A small helical protein can hold on to a partner's strands and loops only if its side chains repay the cost of displacing water. Nonpolar groups must fit the surface they cover, and polar groups must find partners to replace the solvent they lose. Here that problem was posed by an HMA domain-containing protein from Bacillota, with a site that mixed tyrosines and aliphatic residues with charged side chains.

The target sequence, possibly one domain of the protein, was: MKIIVNVAMKQDDIIKTVEAVEGLEAKFIEKKGLKLYFEVNESQKDPAAYVKKVLKAVPQYGALYYAVENVK

The starting design, a 78-residue minibinder, was: QSLKEIAKEAVDKVEGTSVAEEVKRAFYKVADSGSLREYRREFRKLSDIVDDYAENEDEFDEAVAEAYVMILDALQNQ

Co-folded model of the target and the binder:
Amino acid sequence: MKIIVNVAMKQDDIIKTVEAVEGLEAKFIEKKGLKLYFEVNESQKDPAAYVKKVLKAVPQYGALYYAVENVK
Amino acid sequence: QSLKEIAKEAVDKVEGTSVAEEVKRAFYKVADSGSLREYRREFRKLSDIVDDYAENEDEFDEAVAEAYVMILDALQNQ
Repeated sequence: MKIIVNVAMKQDDIIKTVEAVEGLEAKFIEKKGLKLYFEVNESQKDPAAYVKKVLKAVPQYGALYYAVENVK
Repeated sequence: QSLKEIAKEAVDKVEGTSVAEEVKRAFYKVADSGSLREYRREFRKLSDIVDDYAENEDEFDEAVAEAYVMILDALQNQ
């Protein structure tokens, strides 16, 4: 299953952070402008919400606007 | 803060940029929506337009990207 992280800044850092999320096995697929596509396992019911919670816990991202979406 | 207020703030962010009028109009249509259903429909159109511009530009305008994400985040926090 896939998710999209929408963000304009710190994209490279955010890719590393998402791929480091334990248990999710996130793999970066590609960037399309502000959209970062990841393939993730099925360990989470709502992986986008889980990743959003993880990003919210990173103080360095506190000034950023970002949103995470589930994709089929 | 209401979805309409957030969309108006997003419009204010893009008004000050040199982004194409097609993009600005897409933001206007979201802000002018009269129902949640209409808001979501216009946002889908905005999303498609933003995707096209973001893919065709090496660096997409950060203020426009932030405005788009503000609306997306607000919709997800409903």

In the starting model, the binder's fourth helix lay against the target's Asn6, Leu34 and the stretch from Tyr65 to Glu69, with salt bridges to target Lys35 and Lys52 completing the interface. Each candidate carried one or two changes to the parent, the best binder so far, and was compared with it. Every structure, gain, loss and tie described here was estimated by computation, and none was measured.

## Candidate 1: position 55

Glu55→Arg, in the binder's third helix, left computed binding about level. The glutamate had only grazed target Lys32, and the arginine found no lasting partner. So peripheral a residue apparently tolerated a reversal of charge, and the starting design remained the parent.

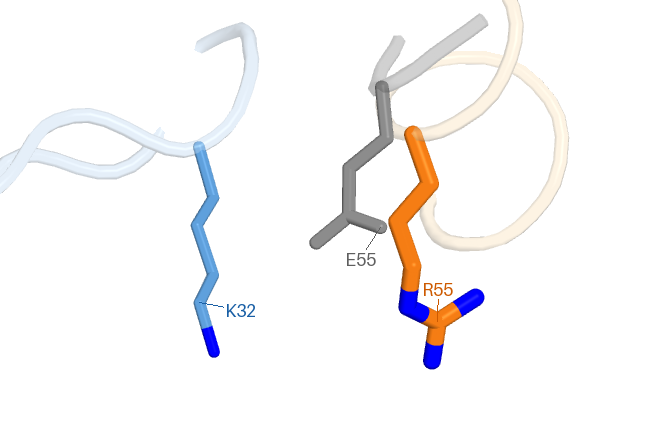
Glu55→Arg near target Lys32, with the old side chain gray, the new one orange and target residues blue, as in all the close-ups. Here and below, any dashes link polar atoms that lie close in one sampled model; some don't hold up in repeat predictions, and the text doesn't count them.

## Candidate 2: positions 50 and 73

Val50→Thr in the third helix and Asp73→Gln in the fourth together came out even in the prediction and were not kept. Threonine, like valine, merely brushed target Leu34. Glutamine gave up the salt bridge to target Lys52 but lay against target Tyr65 and hydrogen-bonded to the backbone of target Tyr66, while binder Leu72 left target Glu69. The new contacts may have offset those lost.

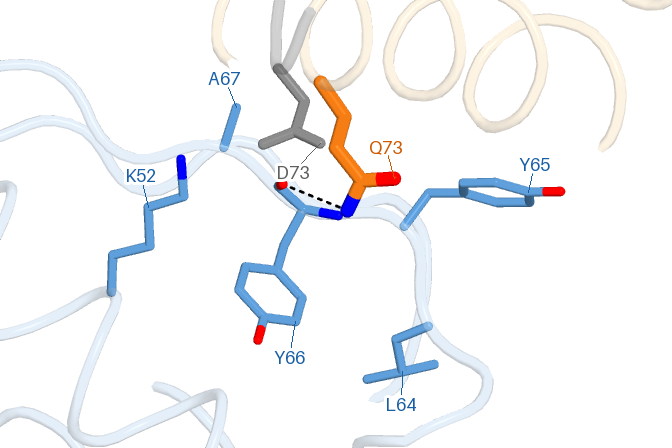
Asp73→Gln with target Lys52, Tyr65, Tyr66 and neighbouring residues.

## Candidate 3: positions 13 and 69

With Lys13→Arg in the first helix and Val69→Ile in the fourth, computed binding went up. The lysine had made no stable contact, whereas arginine, with its broad, flat guanidinium group, both hydrogen-bonded to and rested against target Tyr65. Isoleucine kept valine's contacts with target Asn6, Tyr65 and Tyr66 and exchanged Ala67 for Val7, its extra carbon perhaps improving the fit. Either change could have contributed, and both passed into the new parent.

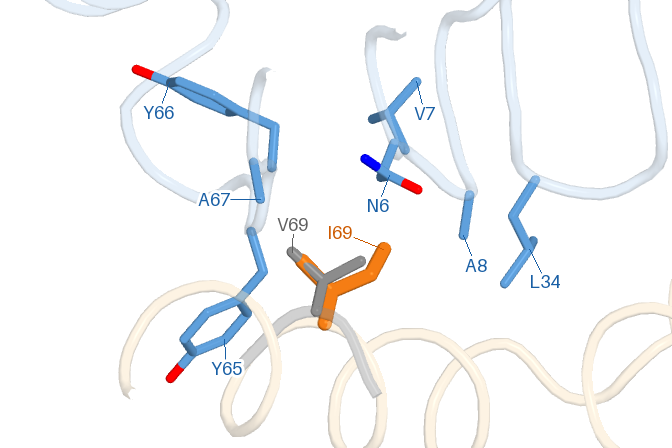
Val69→Ile among target Asn6, Val7, Tyr65, Tyr66 and their neighbours.

## Candidate 4: positions 69 and 76

Ile69→Met and Gln76→Asn, both in the fourth helix, came out behind in the prediction. Methionine touched the same target residues as isoleucine. The shorter amide at 76 lost its hydrogen bond to the target's Val68 backbone, instead contacting target Ala67 and bonding through the backbone to target Lys52. Binder Asp73 and Asn77 picked up contacts, but the Asp73 salt bridge, the Arg13 hydrogen bond and the packing of binder Phe60 on target Leu34 disappeared. The rearrangement seemed a poor trade.

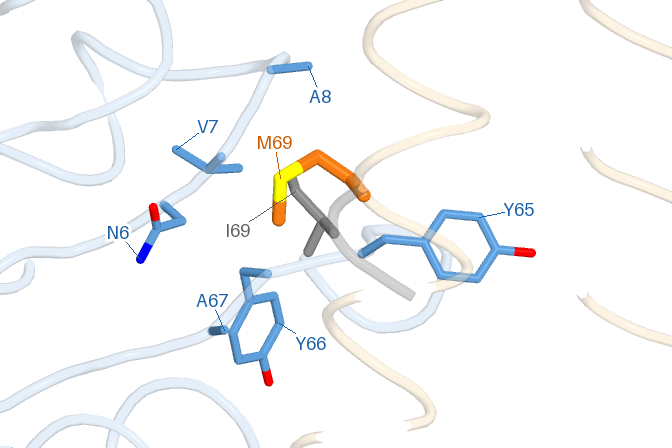
Ile69→Met beside target Asn6, Val7, Tyr65 and Tyr66.

## Candidate 5: positions 72 and 76

Computed binding went down when Leu72→Ala was paired with Gln76→Asn in the fourth helix. Leucine had spanned target Asn6, Ala67 and Glu69, while alanine scarcely reached Ala67. Asparagine this time preserved the bond to the target's Val68 backbone, so lost packing was the likelier cause. New hydrogen bonds from binder Ser47 to target Lys35 and from binder Glu55 to the target's Gly33 backbone did not compensate.

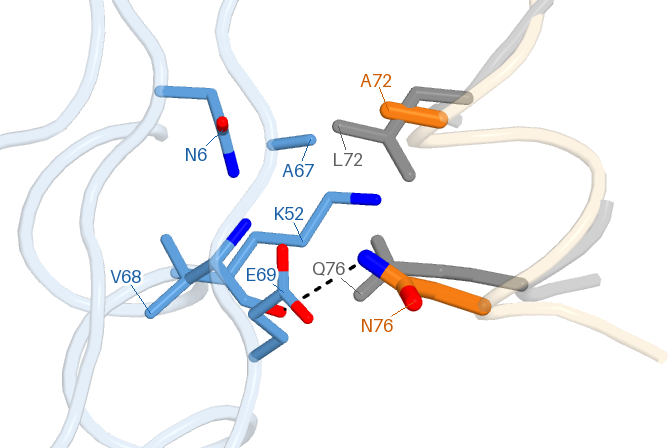
Leu72→Ala and Gln76→Asn facing target Asn6, Lys52, Ala67, Val68 and Glu69.

## Candidate 6: positions 13 and 55

Arg13→Leu in the first helix with Glu55→Gln in the third fell behind the parent in the prediction. Glutamine lay against target Lys32 just as glutamate had. Leucine, shorter than arginine and lacking a polar tip, lost both the packing and the hydrogen bond with target Tyr65, which probably explained the decline.

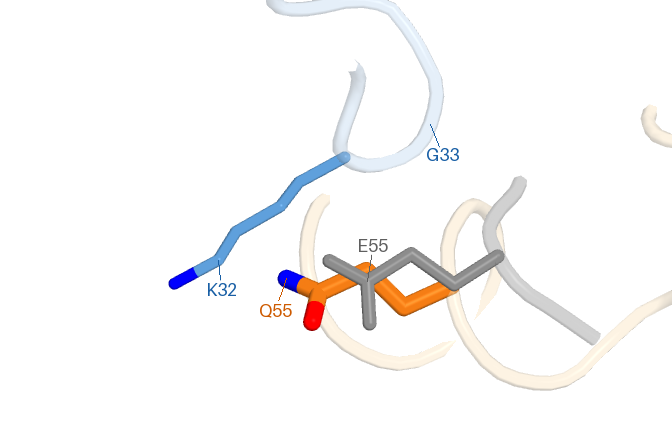
Glu55→Gln next to target Lys32 and Gly33.

## Candidate 7: position 68

The single change Tyr68→Leu, in the fourth helix, lowered computed binding. The tyrosine had covered target Leu34 and hydrogen-bonded to target Lys35, whereas leucine made only glancing contact with Leu34. Hydrophobicity alone was evidently insufficient without the ring's reach or its hydroxyl.

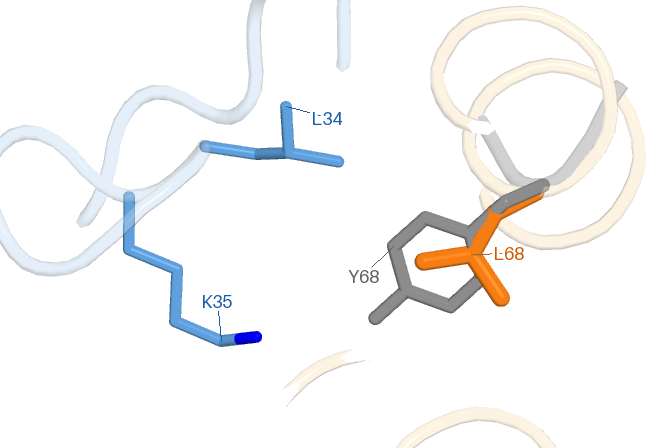
Tyr68→Leu opposite target Leu34 and Lys35.

## Candidate 8: positions 13 and 66

Arg13→Leu returned with Glu66→Tyr in the fourth helix, and the pair came out far behind in the prediction. Both original residues had contacted target Tyr65, but the candidate could not be placed reliably on the target. Since Leu13 had accompanied a milder loss earlier, a bulky ring at 66 may have added crowding.

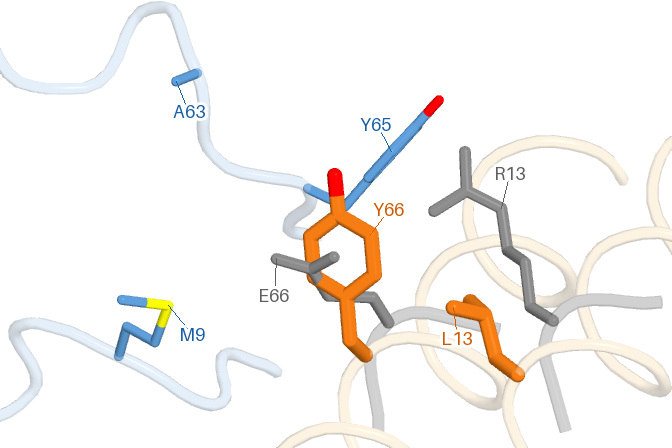
Glu66→Tyr and Arg13→Leu near target Met9, Ala63 and Tyr65.

## Candidate 9: positions 69 and 73

Combining Ile69→Met with Asp73→Leu in the fourth helix sent computed binding sharply down. The model settled on no trustworthy arrangement, so new contacts could not be read. Leucine could not have replaced the salt bridge to target Lys52, and flexible methionine may have filled isoleucine's place less well, but their effects were not separable.

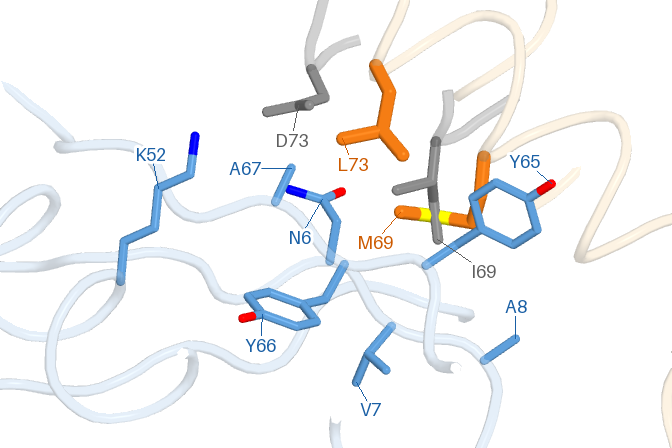
Ile69→Met and Asp73→Leu with target Asn6, Val7, Lys52, Tyr65 and Tyr66.

## Candidate 10: positions 55 and 72

For Glu55→Arg in the third helix with Leu72→Val in the fourth, computed binding dropped steeply, and the binder's placement became uncertain. Arginine at 55 had been tolerated in the starting design, so suspicion fell on valine, which is shorter than leucine and less suited to a helix. However, this parent's Glu55 rested against target Lys32, and a positive charge there might also have hurt.

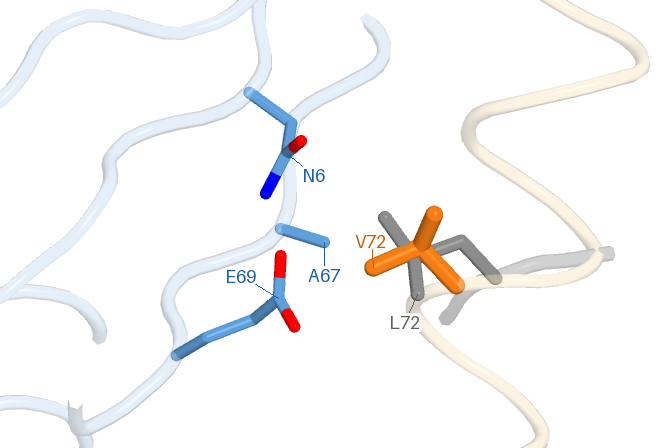
Leu72→Val facing target Asn6, Ala67 and Glu69.

## Candidate 11: position 66

Glu66→Asn, alone in the fourth helix, came out far ahead in the prediction. Both side chains lay against target Tyr65. Elsewhere, binder Ile69 gained contact with target Leu34 and binder Glu55 left target Lys32, shifts that hardly explained so large a gain. A compact, neutral amide may have cost less to desolvate beside the ring than a carboxylate. This candidate became the parent.

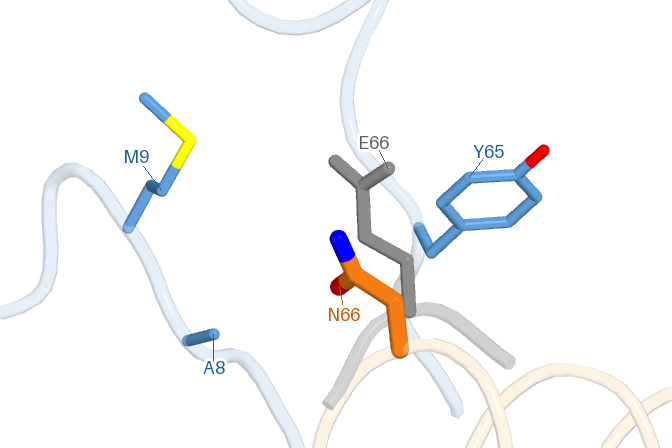
Glu66→Asn beside target Ala8, Met9 and Tyr65.

## Candidate 12: positions 69 and 73

Ile69→Tyr together with Asp73→Ile, in the fourth helix, finished far behind in the prediction, without a dependable bound structure. Ile69 had been enclosed by target Asn6, Val7, Leu34, Tyr65 and Tyr66, a space possibly too tight for tyrosine. The change at 73 also removed the charge that paired with target Lys52, so either could have been responsible.

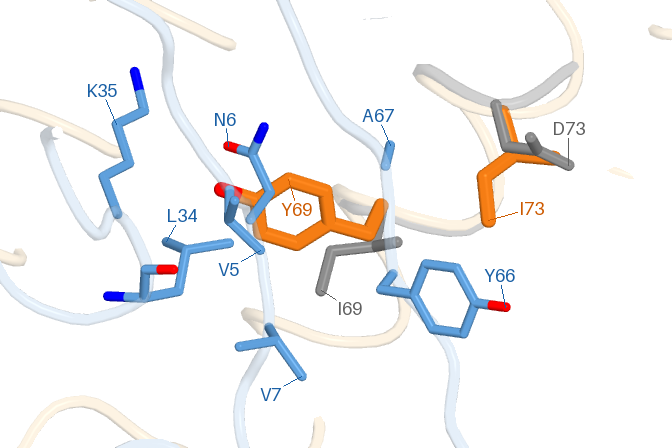
Ile69→Tyr and Asp73→Ile, laid onto the parent's pose, with target Asn6, Val7, Leu34, Tyr66 and nearby residues.

## Candidate 13: positions 60 and 76

Phe60→Leu, in the loop before the fourth helix, and Gln76→Leu, near that helix's end, raised computed binding. Position 60 only skimmed target Leu34 before and after. Leu76 exchanged the hydrogen bond to the target's Val68 backbone for packing against target Glu69, presumably along its nonpolar stem. Binder Ala54, Glu55 and Asp73 gained contacts with target Gly33, Lys32 and Ala67, respectively, while binder Ile69 left target Leu34. The binder may have seated itself better overall, and both changes were carried forward without either being tested alone.

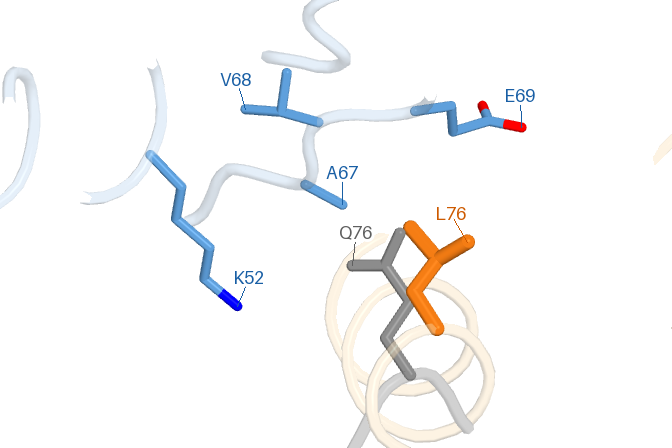
Gln76→Leu near target Lys52, Ala67, Val68 and Glu69.

## Candidate 14: position 73

Asp73→His, in the fourth helix, brought computed binding down by a wide margin. Aspartate had formed a salt bridge with target Lys52 and touched target Ala67. Histidine hydrogen-bonded to the lysine and lay against it, and binder Tyr68 regained a hydrogen bond to target Lys35. Because glutamine had been tolerated at 73 in an earlier background, the ring's bulk may have mattered as well as the lost charge.

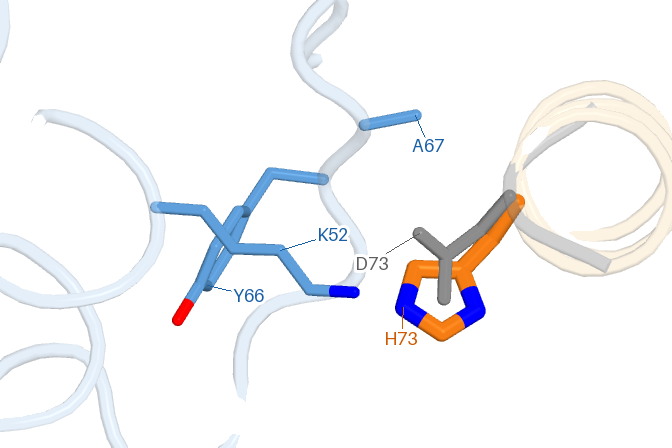
Asp73→His with target Lys52, Tyr66 and Ala67.

## Candidate 15: positions 13 and 76

Arg13→Gln in the first helix and Leu76→Lys in the fourth left this candidate far behind in the prediction. Glutamine lost the hydrogen bond to target Tyr65 and hardly reached the ring. Lysine kept the packing on target Glu69 and added a salt bridge, while binder Asp73 left target Ala67. The new ion pair, probably exposed to water and therefore worth little, did not rescue the combination.

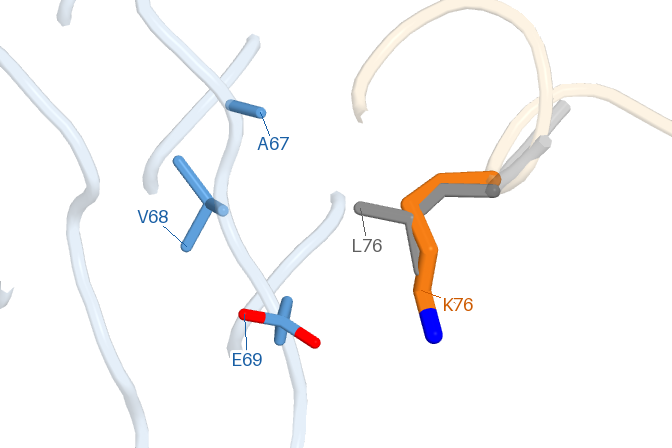
Leu76→Lys beside target Ala67, Val68 and Glu69.

## Candidate 16: positions 50 and 68

With Val50→Phe in the third helix and Tyr68→Gln in the fourth, computed binding went far down and the binder shifted on the target. Val50 had grazed target Leu34 and Tyr68 had covered it, but both replacements lay against target Tyr65, with glutamine also bonding to its backbone. Binder Ile69 picked up Leu34, while binder Ala54 and Glu55 lost target Gly33 and Lys32. Removing one ring and adding another elsewhere may have unseated the binder.

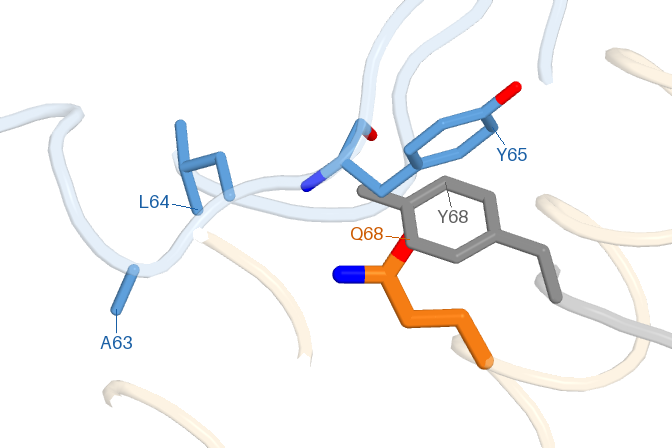
Tyr68→Gln, with the old binder laid onto the new pose, near target Ala63, Leu64 and Tyr65.

## Candidate 17: positions 8 and 29

Lys8→Arg in the first helix and Lys29→Ala in the second made no appreciable difference to computed binding. Neither position engaged the target consistently before or after, which probably explained the tie, and the parent was retained.

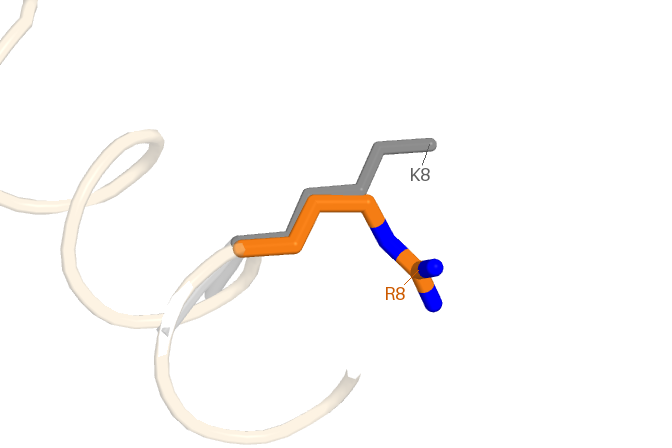
Lys8→Arg, with no target residue close enough to be drawn.

## Candidate 18: position 77

Asn77→Asp, at the end of the fourth helix, drew level in the prediction and was not adopted. A fleeting contact with target Lys52 became a salt bridge. That lysine already had binder Asp73 as a partner in the parent, so a further carboxylate may have had little to add.

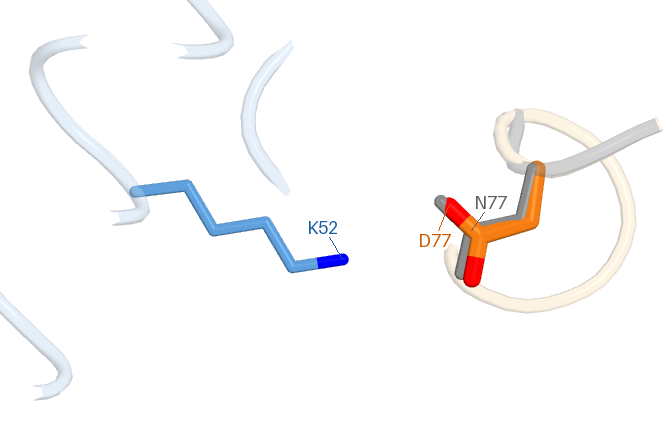
Asn77→Asp beside target Lys52.

## The resulting design

Candidate 13 was the best overall, carrying Lys13→Arg, Phe60→Leu, Glu66→Asn, Val69→Ile and Gln76→Leu. It came out far ahead of the starting design in the prediction, and its interface was modelled with confidence.

Its sequence was: QSLKEIAKEAVDRVEGTSVAEEVKRAFYKVADSGSLREYRREFRKLSDIVDDYAENEDELDEAVANAYIMILDALLNQ

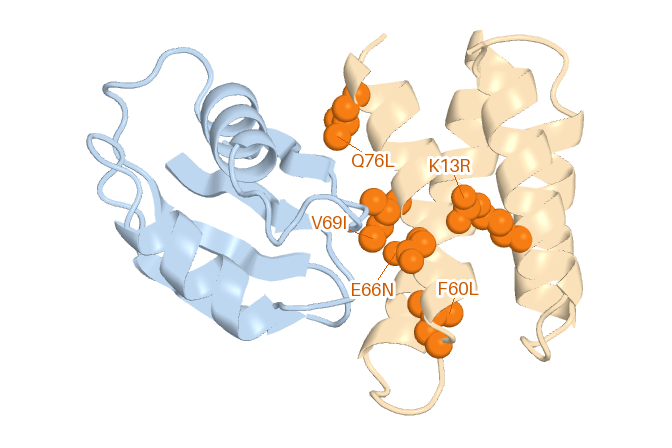
The whole final complex, with the target pale blue, the binder pale orange and the side chains that differ from the start as orange spheres.

The predictions favored an interface carried by the binder's fourth helix. At its centre they preferred isoleucine at 69 against target Asn6, Val7, Tyr65 and Tyr66, leucine at 72 across target Asn6, Ala67 and Glu69, and tyrosine at 68 over target Leu34. Beside target Tyr65, they favored a small neutral amide at binder position 66, the clearest single gain, and the long hydrogen-bonding arginine at 13. Toward the helix's end, aspartate at 73 suited target Lys52 and leucine at 76 suited target Glu69. The preferences at 13, 69, 72 and 76 rested on paired changes and were correspondingly less certain.

The predictions argued against shortening the side chains at 13 or 72, removing the ring at 68, placing rings at 66, 69 or 73, and making 73 aliphatic, although only leucine at 68 and histidine at 73 were tested alone. Additional salt bridges at the rim brought no evident benefit. What the models favored was a close fit of side-chain size and shape around the target's Leu34 and its Tyr65 to Glu69 stretch.